Client: The target is Ribonuclease 3 from Acidaminococcaceae: MKNSAGLTCCSEERKEQLKELCAGLGITMQHFELLNLALTHTSFAHETPHYPHNEHNERLEFLGDSVLGLIVSTYMFEHFPHFDEGRMTKLRAQVVCEASLYQCAKRIGLGDYLRMGNGELSSGGNKRPSILADAFEAVLGAYYLDQGFAAAQQYLLGLLEEEINAVCNGQLVMGDYKSMLQERLQHEAQYEIVYEMLDFEGPEHNRIFTSGVFINGMEYGSGKGRTKKESEQQAAREALERLKKEEPPQQ

The starting nanobody, numbered sequentially along the chain, is: EVQLVESGGGLVQPGGSLTLSCAASGFTFSDGLMAWYRQAPGKKRELVAGINAEDTTVYADSVKGRFTISRDNAKNSVYLQMNSLRAEDTAVYYCAANKEPGNFKEGYFEYWGQGTLVTVSS

Predicted structure:
């Protein structure tokens, strides 16, 4: 059965789950079918008998990406007027990249609310970085359509304002690259990931650490940070970039 | 150090009432989530009620209309008013909290109390 917007209606049970999510996030939705769409992976739409194959979150993700960028850009413009365009672009990319959105999605537990096909779910799809990051953007896009820009802005900044400030002030490097690398290699089995501190420099109160990441004994990345954990995240980021460059282009 | 301390549990007859309290110390949860969970013998711990920073509430179906969650930010406390108690409400009740918005799934609550026992029997 479809609502007035042409979307498949939520069951009462699903609507209660979505109300629970909204209460946890501190948001109010008028059209729960939009939120449900944002939480529907393409595998669910294609594997569910008689379900519309086009009712999945990819278009909401597309919209949410633009809304996210606008909110973060507006914030940086207003609160860091001394940043030039290049600095704003670099720092915004850190805030809105897949690794950062994955970290955000995990923090709010979106994986527990995703709808996906049984095959995707059994392979761990509800924990997959790309799926979680896309869902985060799609939820933002759905909220924007339902309640408008000011509401979406208040919601997103309520989650991320402190992190954005910390990133812009050089006090935080966002993103859970270590978990992304683990997830990437865990599905291939047989890989062992080891992080080692390679070096540190600087005075005790202003140390810069260098860590390496080794996959099956071979160094795949190294990175620097103000803490050992931050340097490990940067090592993981480099390893992920190297693995991505070594993959054949997808069609 | 963050601590959650529950109180108000006890023995009550069916149809009776109890008020549970949870006092938080070491941190102010005015912007976060607070919730009550319960665990009956041999069962998994389940959400009973939750409340966000704007006093929006959620309830398990089994307690809707009988239980009321509320919070007092000045006292950094959350309460559960339990009315029309039934034998199946017998459980250890736990207070849970988070600093930030998120969801009411058990795995996302960072802080937990030690629990208070509620026994409903004739």
């Amino acid at each position: 059965m479809k609502n007035s917007a042409g979307l498949t209606c939520c069951s009462e049970e699903r609507k209660e789950q979505l109300k629970e999510l909204c209460a946890g996030l501190g948001i109010t939705m008028q059209h729960f079918e939009l939120l449900n769409l944002a939480l529907t992976h393409t595998s669910f739409a294609h594997e569910t008998p008689h379900y519309p194959h086009n009712e999945h979150n990819e278009r909401l993700e597309f919209l949410g990406d633009s809304v996210l960028g606008l909110i973060v850009s507006t914030y940086m413009f207003e609160h860091f007027p001394h940043f030039d365009e290049g600095r704003m672009t670099k720092l915004r990319a850190q805030v809105v990249c897949e690794a950062s959105l994955y970290q955000c999605a995990k923090r709010i537990g979106l994986g527990d609310y995703l709808r996906m096909g049984n095959g995707e779910l059994s392979s761990g799809g509800n924990k997959r970085p790309s799926i979680l990051a896309d869902a985060f953007e799609a939820v933002l896009g759905a909220y924007y359509l339902d309640q408008g820009f000011a509401a979406a802005q208040q919601y997103l900044l309520g989650l991320l304002e402190e992190e954005i400030n910390a990133v812009c002030n050089g006090q935080l490097v966002m993103g859970d690259y270590k978990s992304m690398l683990q997830e990437r290699l865990q599905h291939e089995a047989q890989y062992e990931i080891v992080y080692e501190m390679l070096d540190f420099e600087g005075p005790e109160h202003n140390r810069i650490f260098t860590s390496g990441v080794f996959i099956n004994g071979m160094e795949y990345g190294s990175g620097k940070g103000r803490t050992k954990k931050e340097s490990e995240q940067q090592a993981a980021r480099e390893a992920l970039e190297r693995l991505k460059k070594e993959e054949p282009p997808q069609q | 150090e963050v601590q959650l301390v529950e109180s108000g549990g006890g023995l009550v007859q069916p149809g009776g009432s109890l008020t549970l309290s949870c006092a938080a110390s070491g941190f102010t949860f005015s912007d976060g989530l607070m919730a009550w969970y319960r665990q009956a013998p041999g069962k998994k711990r389940e959400l009973v009620a939750g409340i966000n920073a704007e006093d929006t509430t959620v309830y398990a179906d089994s307690v809707k209309g009988r239980f009321t969650i509320s919070r007092d930010n000045a006292k950094n406390s959350v309460y559960l008013q339990m009315n029309s108690l039934r034998a199946e409400d017998t459980a250890v009740y736990y207070c849970a909290a988070n600093k930030e918005p998120g969801n009411f799934k058990e795995g996302y609550f960072e802080y937990w109390g030690q629990g208070t026992l509620v026994t409903v029997s004739s």

Consultant: However plausible they seem, the structures and binding effects here are computed, not measured.

Client: The first trial is L33Y+E100D+G102L, in the binder's CDR1 and CDR3. The starting design has no reliable placement on the target, so the old contacts are unknown. Is this a gain or a loss for binding, in your view?

Consultant: A predicted loss. The variant has no reliable placement either, so contacts cannot explain it. The start remains the running best.

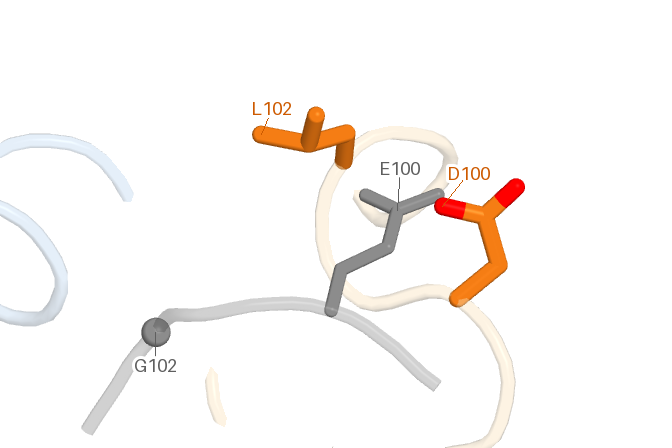
G102L and E100D, with old side chains gray and new ones orange; target residues, blue in other close-ups, are too distant to appear. These views use one predicted model apiece and draw its polar contacts as dashes; the text goes by what most predictions agree on, which may be fewer bonds.

Client: Binder E54, in CDR2, has no known partner. Is binding enhanced by E54N?

Consultant: No, it is predicted to diminish, so the mutation is dropped. A negative charge goes, but the docking remains too uncertain to suggest a reason.

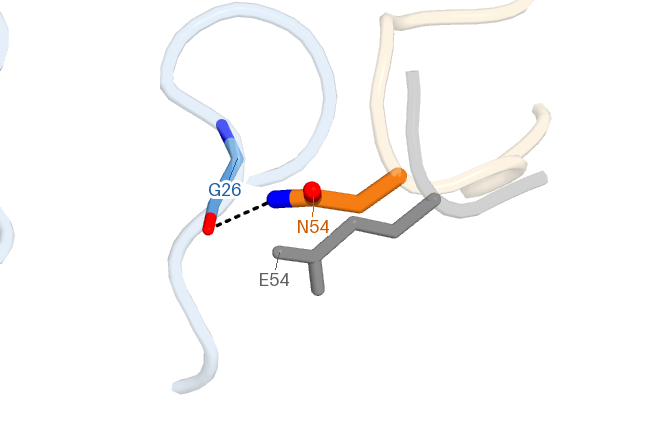
E54N beside target G26.

Client: Binder G107, in CDR3, also has no defined contacts. Would G107P hurt how this binder sticks?

Consultant: Yes, it's predicted to hurt, and glycine stays. Proline restricts the backbone, but without a trustworthy complex, blaming stiffness is guesswork.

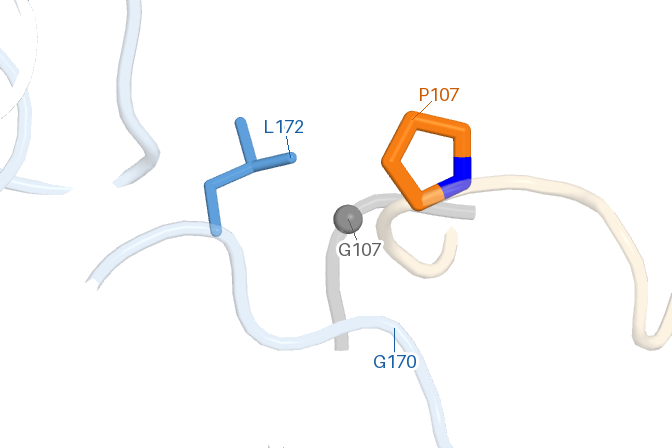
G107P in an overlay with target G170 and L172.

Client: G102S+G107K replaces two CDR3 glycines, neither with an established partner. Does it reduce affinity?

Consultant: No, it raises predicted affinity and becomes the running best, now with a credible docking. Binder S102 makes backbone-to-backbone hydrogen bonds with target G24 and L25, and bonds to the backbone of target R107. Binder K107 forms a salt bridge with target D112. Either mutation could be anchoring the loop.

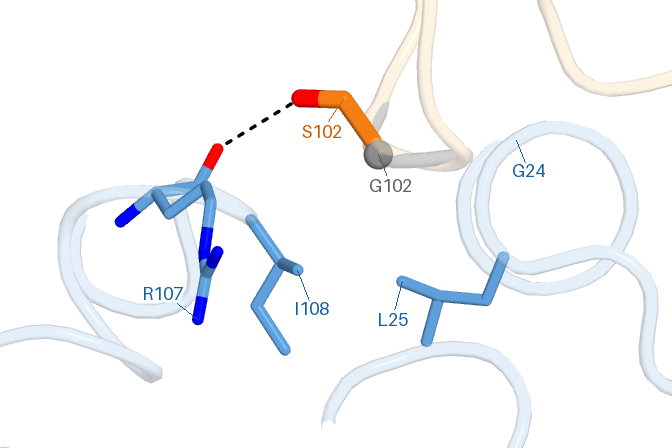
G102S with target G24, L25, R107 and I108.

Client: Next is E54N+T56I+S102G. In CDR2, E54 grazes target G26 and T56 rests against target A23, while S102 makes those backbone bonds. In the model, does this tighten or loosen the complex?

Consultant: It loosens the modelled complex greatly, leaving no dependable docking, so none is kept. Bulkier isoleucine might fit poorly against target A23, but the three effects cannot be separated.

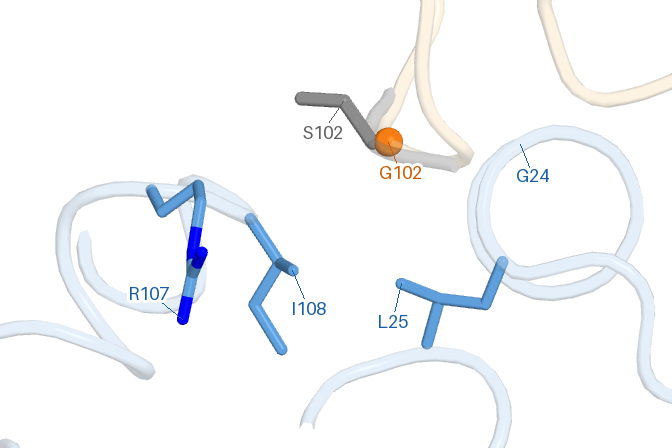
S102G in an overlay with target G24, L25, R107 and I108.

Client: Binder E100, in CDR3, forms a salt bridge with target R107. Would you call E100R a gain or a loss?

Consultant: A large predicted gain, and the new running best. R100 forms salt bridges with target E162 and E163, lies against E162 and hydrogen-bonds to the backbone of target L159. Binder P101 gains contacts with target R107 and L159, while binder N52 and T56 lose their packing against target A23, and binder K64 loses its bridge to target E16. Reaching the acidic pair probably outweighs those losses and the nearby positive charge of target R107.

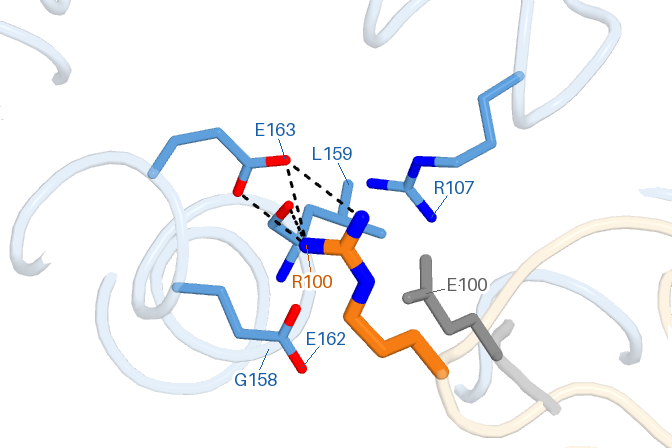
E100R with target R107, L159, E162 and E163.

Client: Binder E54 skims target G26 and Q154. In CDR3, N103 bonds to the backbone of target I108, and Y108 lies against target G109 and D112, hydrogen-bonding to the latter. Is binding enhanced by E54Q+N103D+Y108H?

Consultant: No, predicted binding is greatly diminished, and the placement becomes uncertain. Aspartate cannot donate a side-chain hydrogen bond as asparagine can, and histidine lacks tyrosine's reach. Either might contribute. The running best stands.

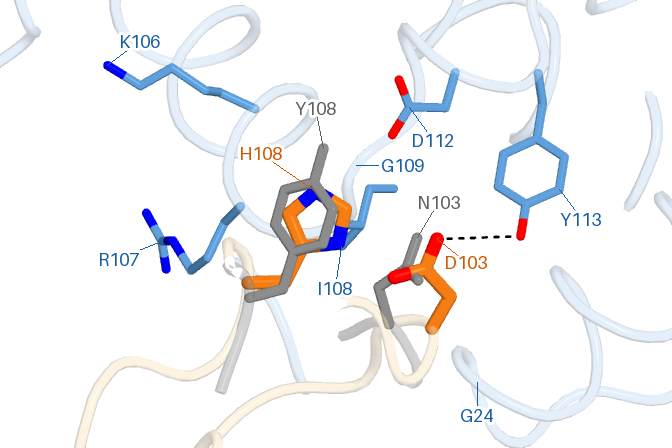
N103D and Y108H with target I108, G109, D112 and Y113.

Client: Binder L33 touches target G24. Binder P101 sits against target L25 and L159, with a backbone bond to target R107. Binder K105 pairs with target E20 and leans on target D112 and Y113. Would L33Y+P101M+K105R hurt binding?

Consultant: Yes, it's predicted to hurt badly, with no convincing complex left, so all three are dropped. Larger side chains may crowd the interface, or losing proline may unsettle CDR3.

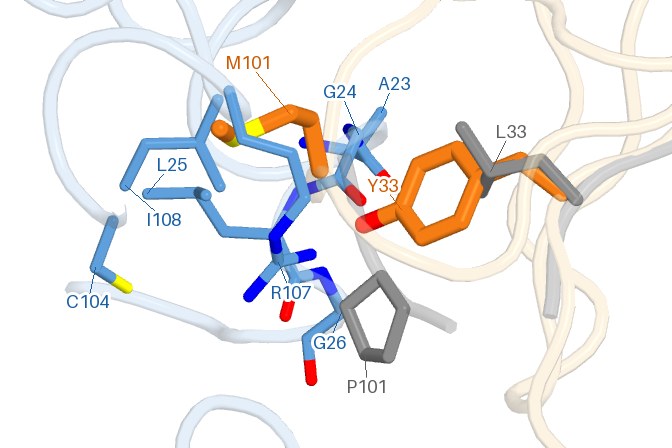
P101M and L33Y in an overlay with target G24, L25, R107 and I108.

Client: Binder E54 still skims target G26 and Q154, and S102 bonds to the backbones of target G24 and R107. E110, in CDR3, has no lasting contact. Does E54N+S102G+E110D reduce affinity?

Consultant: No, it raises computed affinity, and all three enter the running best. N54 hydrogen-bonds to the backbone of target G26, G102 pairs its backbone with target G24 and L25, and D110 remains unengaged. Those bonds may help, but no mutation earns sole credit. E54N fared worse earlier, both alone and with T56I+S102G, so context seems to matter: R100 and D110 are now present, and T56 is intact.

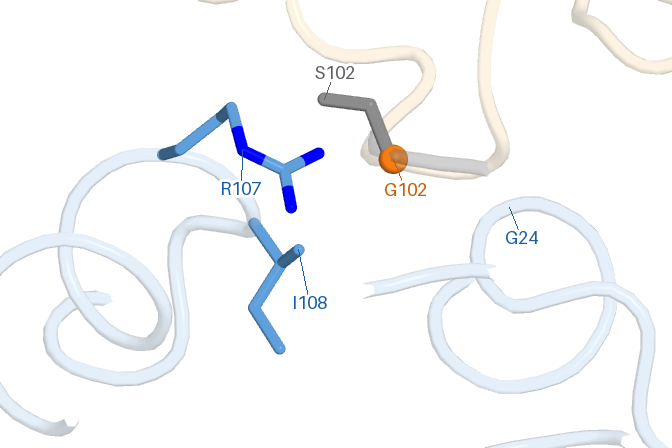
S102G with target G24, R107 and I108.

Client: Binder R100 engages target L159, E162 and E163, while F104, also in CDR3, covers target A23 and G24. In the model, does R100N+F104E tighten or loosen the complex?

Consultant: It loosens the modelled complex sharply, and no reliable docking survives. Asparagine cannot make arginine's salt bridges, and glutamate puts a charge where a nonpolar ring lay. Both plausibly cost something, and neither is kept.

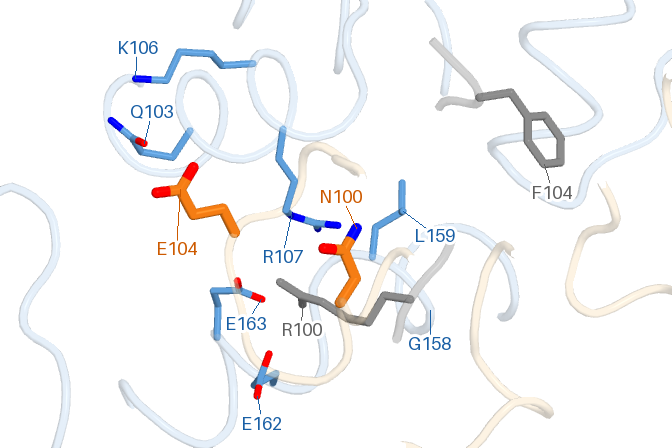
R100N and F104E in an overlay with target R107, L159, E162 and E163.

Client: R100E+E106D+K107P changes that same arginine, along with binder E106, which has no steady partner, and binder K107, which pairs with target D112. A gain or a loss, in your view?

Consultant: A large predicted loss, with no clear placement, so the running best is unchanged. The likely cause is removing positive charges from both acidic sites, though proline may also distort the loop.

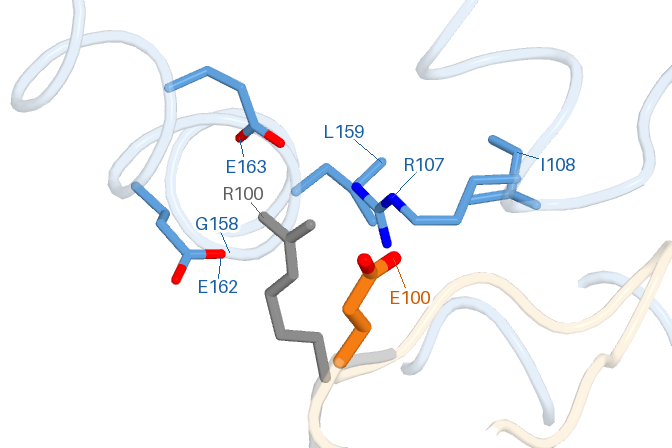
R100E in an overlay with target R107, L159, E162 and E163.

Client: Binder L33 rests on target G24, and V58, in CDR2, only brushes target A23. Is binding enhanced by L33G+V58L?

Consultant: No, it is predicted to fall steeply, and the pair is discarded. L58 settles against target E20 and A23, and binder T56 and R100 gain some packing, but G33 holds nothing. Binder P101 also loses its contact with target L25, and G102 its bond to target G24. Perhaps L33 supports CDR3 as well as touching the target, though V58L could share the blame.

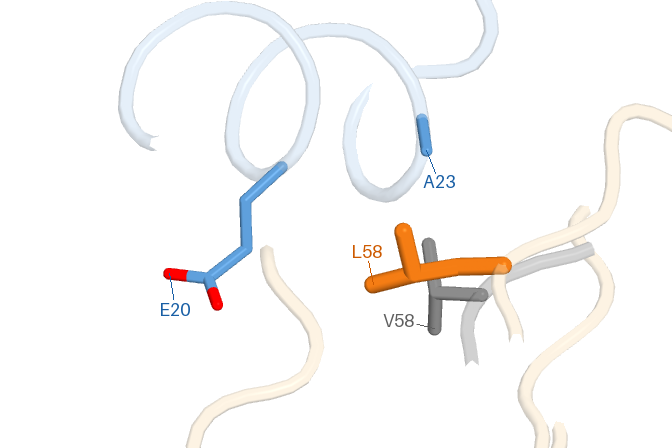
V58L with target E20 and A23.

Client: Binder K105, in CDR3, now lies along target D112 and Y113. Would K105R alone hurt how the binder sticks?

Consultant: Yes, it's predicted to hurt, so lysine stays. Arginine adds salt bridges with target E20 and D112, and hydrogen-bonds to target Y113 while still resting against it. These favorable-looking contacts do not explain the loss.

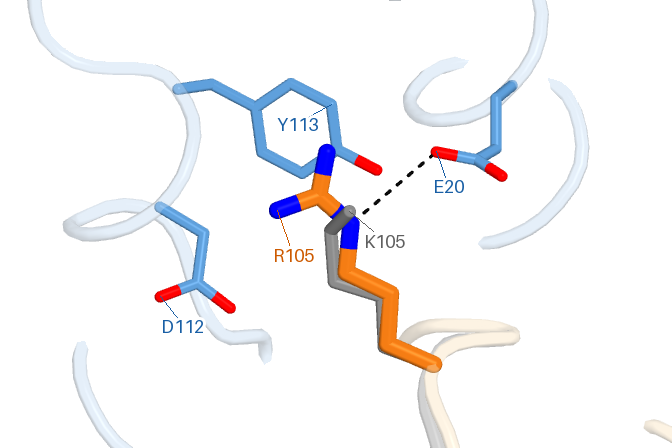
K105R with target E20, D112 and Y113.

Client: F104T replaces only the binder's ring over target A23 and G24. Does it reduce affinity?

Consultant: Yes, it greatly reduces expected affinity and leaves the docking unresolved, so F104 stays. Alanine and glycine leave a helix surface open to a broad ring, and threonine is probably too small and polar to cover it.

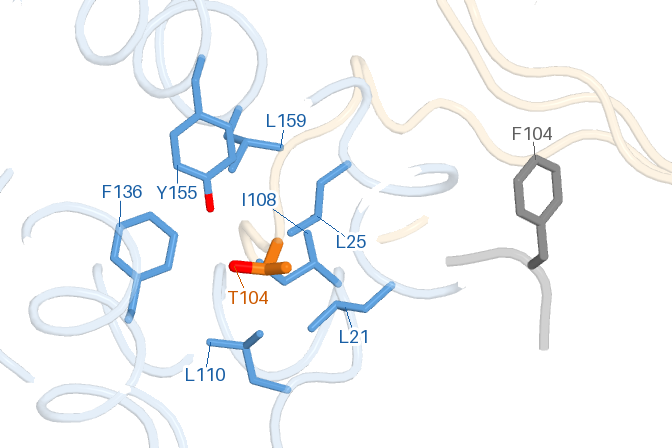
F104T in an overlay with target L21, L25, I108 and L159.

Client: Binder N103 bonds to the backbone of target I108, and binder E106 still has no regular partner. In the model, does N103A+E106D tighten or loosen the complex?

Consultant: It loosens the modelled complex, and neither is kept. A103 bonds through its backbone to target I108 and touches target Y113, while D106 stays free. Binder T56 and F104 gain packing, but N54 loses its bond to target G26, and G102 its bond to target L25. The binder may shift, trading hydrogen bonds for less useful contacts.

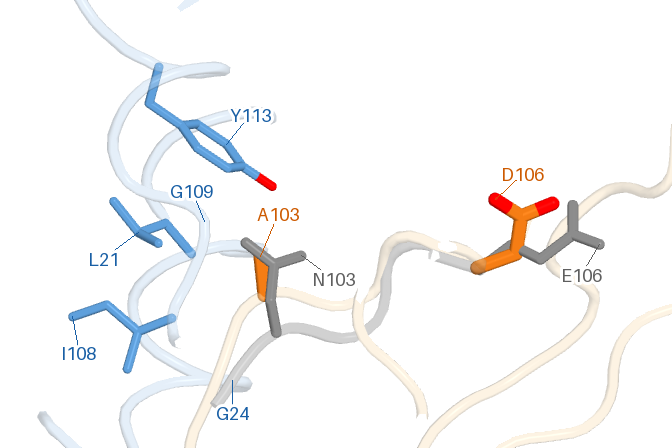
N103A and E106D with target G24, I108, G109 and Y113.

Client: Which design is best overall?

Consultant: The one from the ninth trial, E54N+E100R+G107K+E110D relative to the start, with position 102 back to glycine. It is predicted to bind far better than the start, through a confidently modelled interface.

Its sequence is: EVQLVESGGGLVQPGGSLTLSCAASGFTFSDGLMAWYRQAPGKKRELVAGINANDTTVYADSVKGRFTISRDNAKNSVYLQMNSLRAEDTAVYYCAANKRPGNFKEKYFDYWGQGTLVTVSS

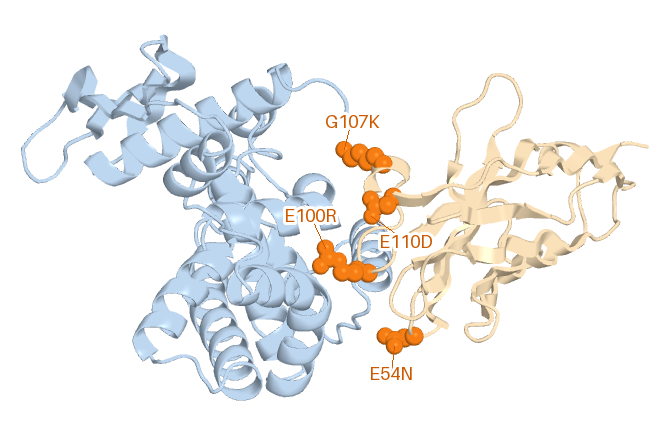
The final complex, with the target pale blue, the binder pale orange and side chains that differ from the start as orange spheres.

Client: What does this target want from a binder?

Consultant: The predictions favor an interface carried by CDR3, with positive side chains facing two acidic sites. Arginine at binder position 100, reaching target E162 and E163, has the clearest support. Lysine at 107 pairs with target D112, though its benefit is never isolated. They also favor a broad nonpolar ring at binder position 104, over target A23 and G24.

Around these, the models favor keeping the packing of binder L33, P101, K105 and Y108, and the hydrogen bonds to target backbone from binder N52, N54, G102 and N103. That advice rests mostly on contacts and combined mutations, so it is less certain.

The predictions argue against an acidic residue at binder position 100, a small or polar one at 104, arginine at 105 and proline at 107. They also caution against collecting extra contacts at the expense of the backbone bonds along target G24 to G26.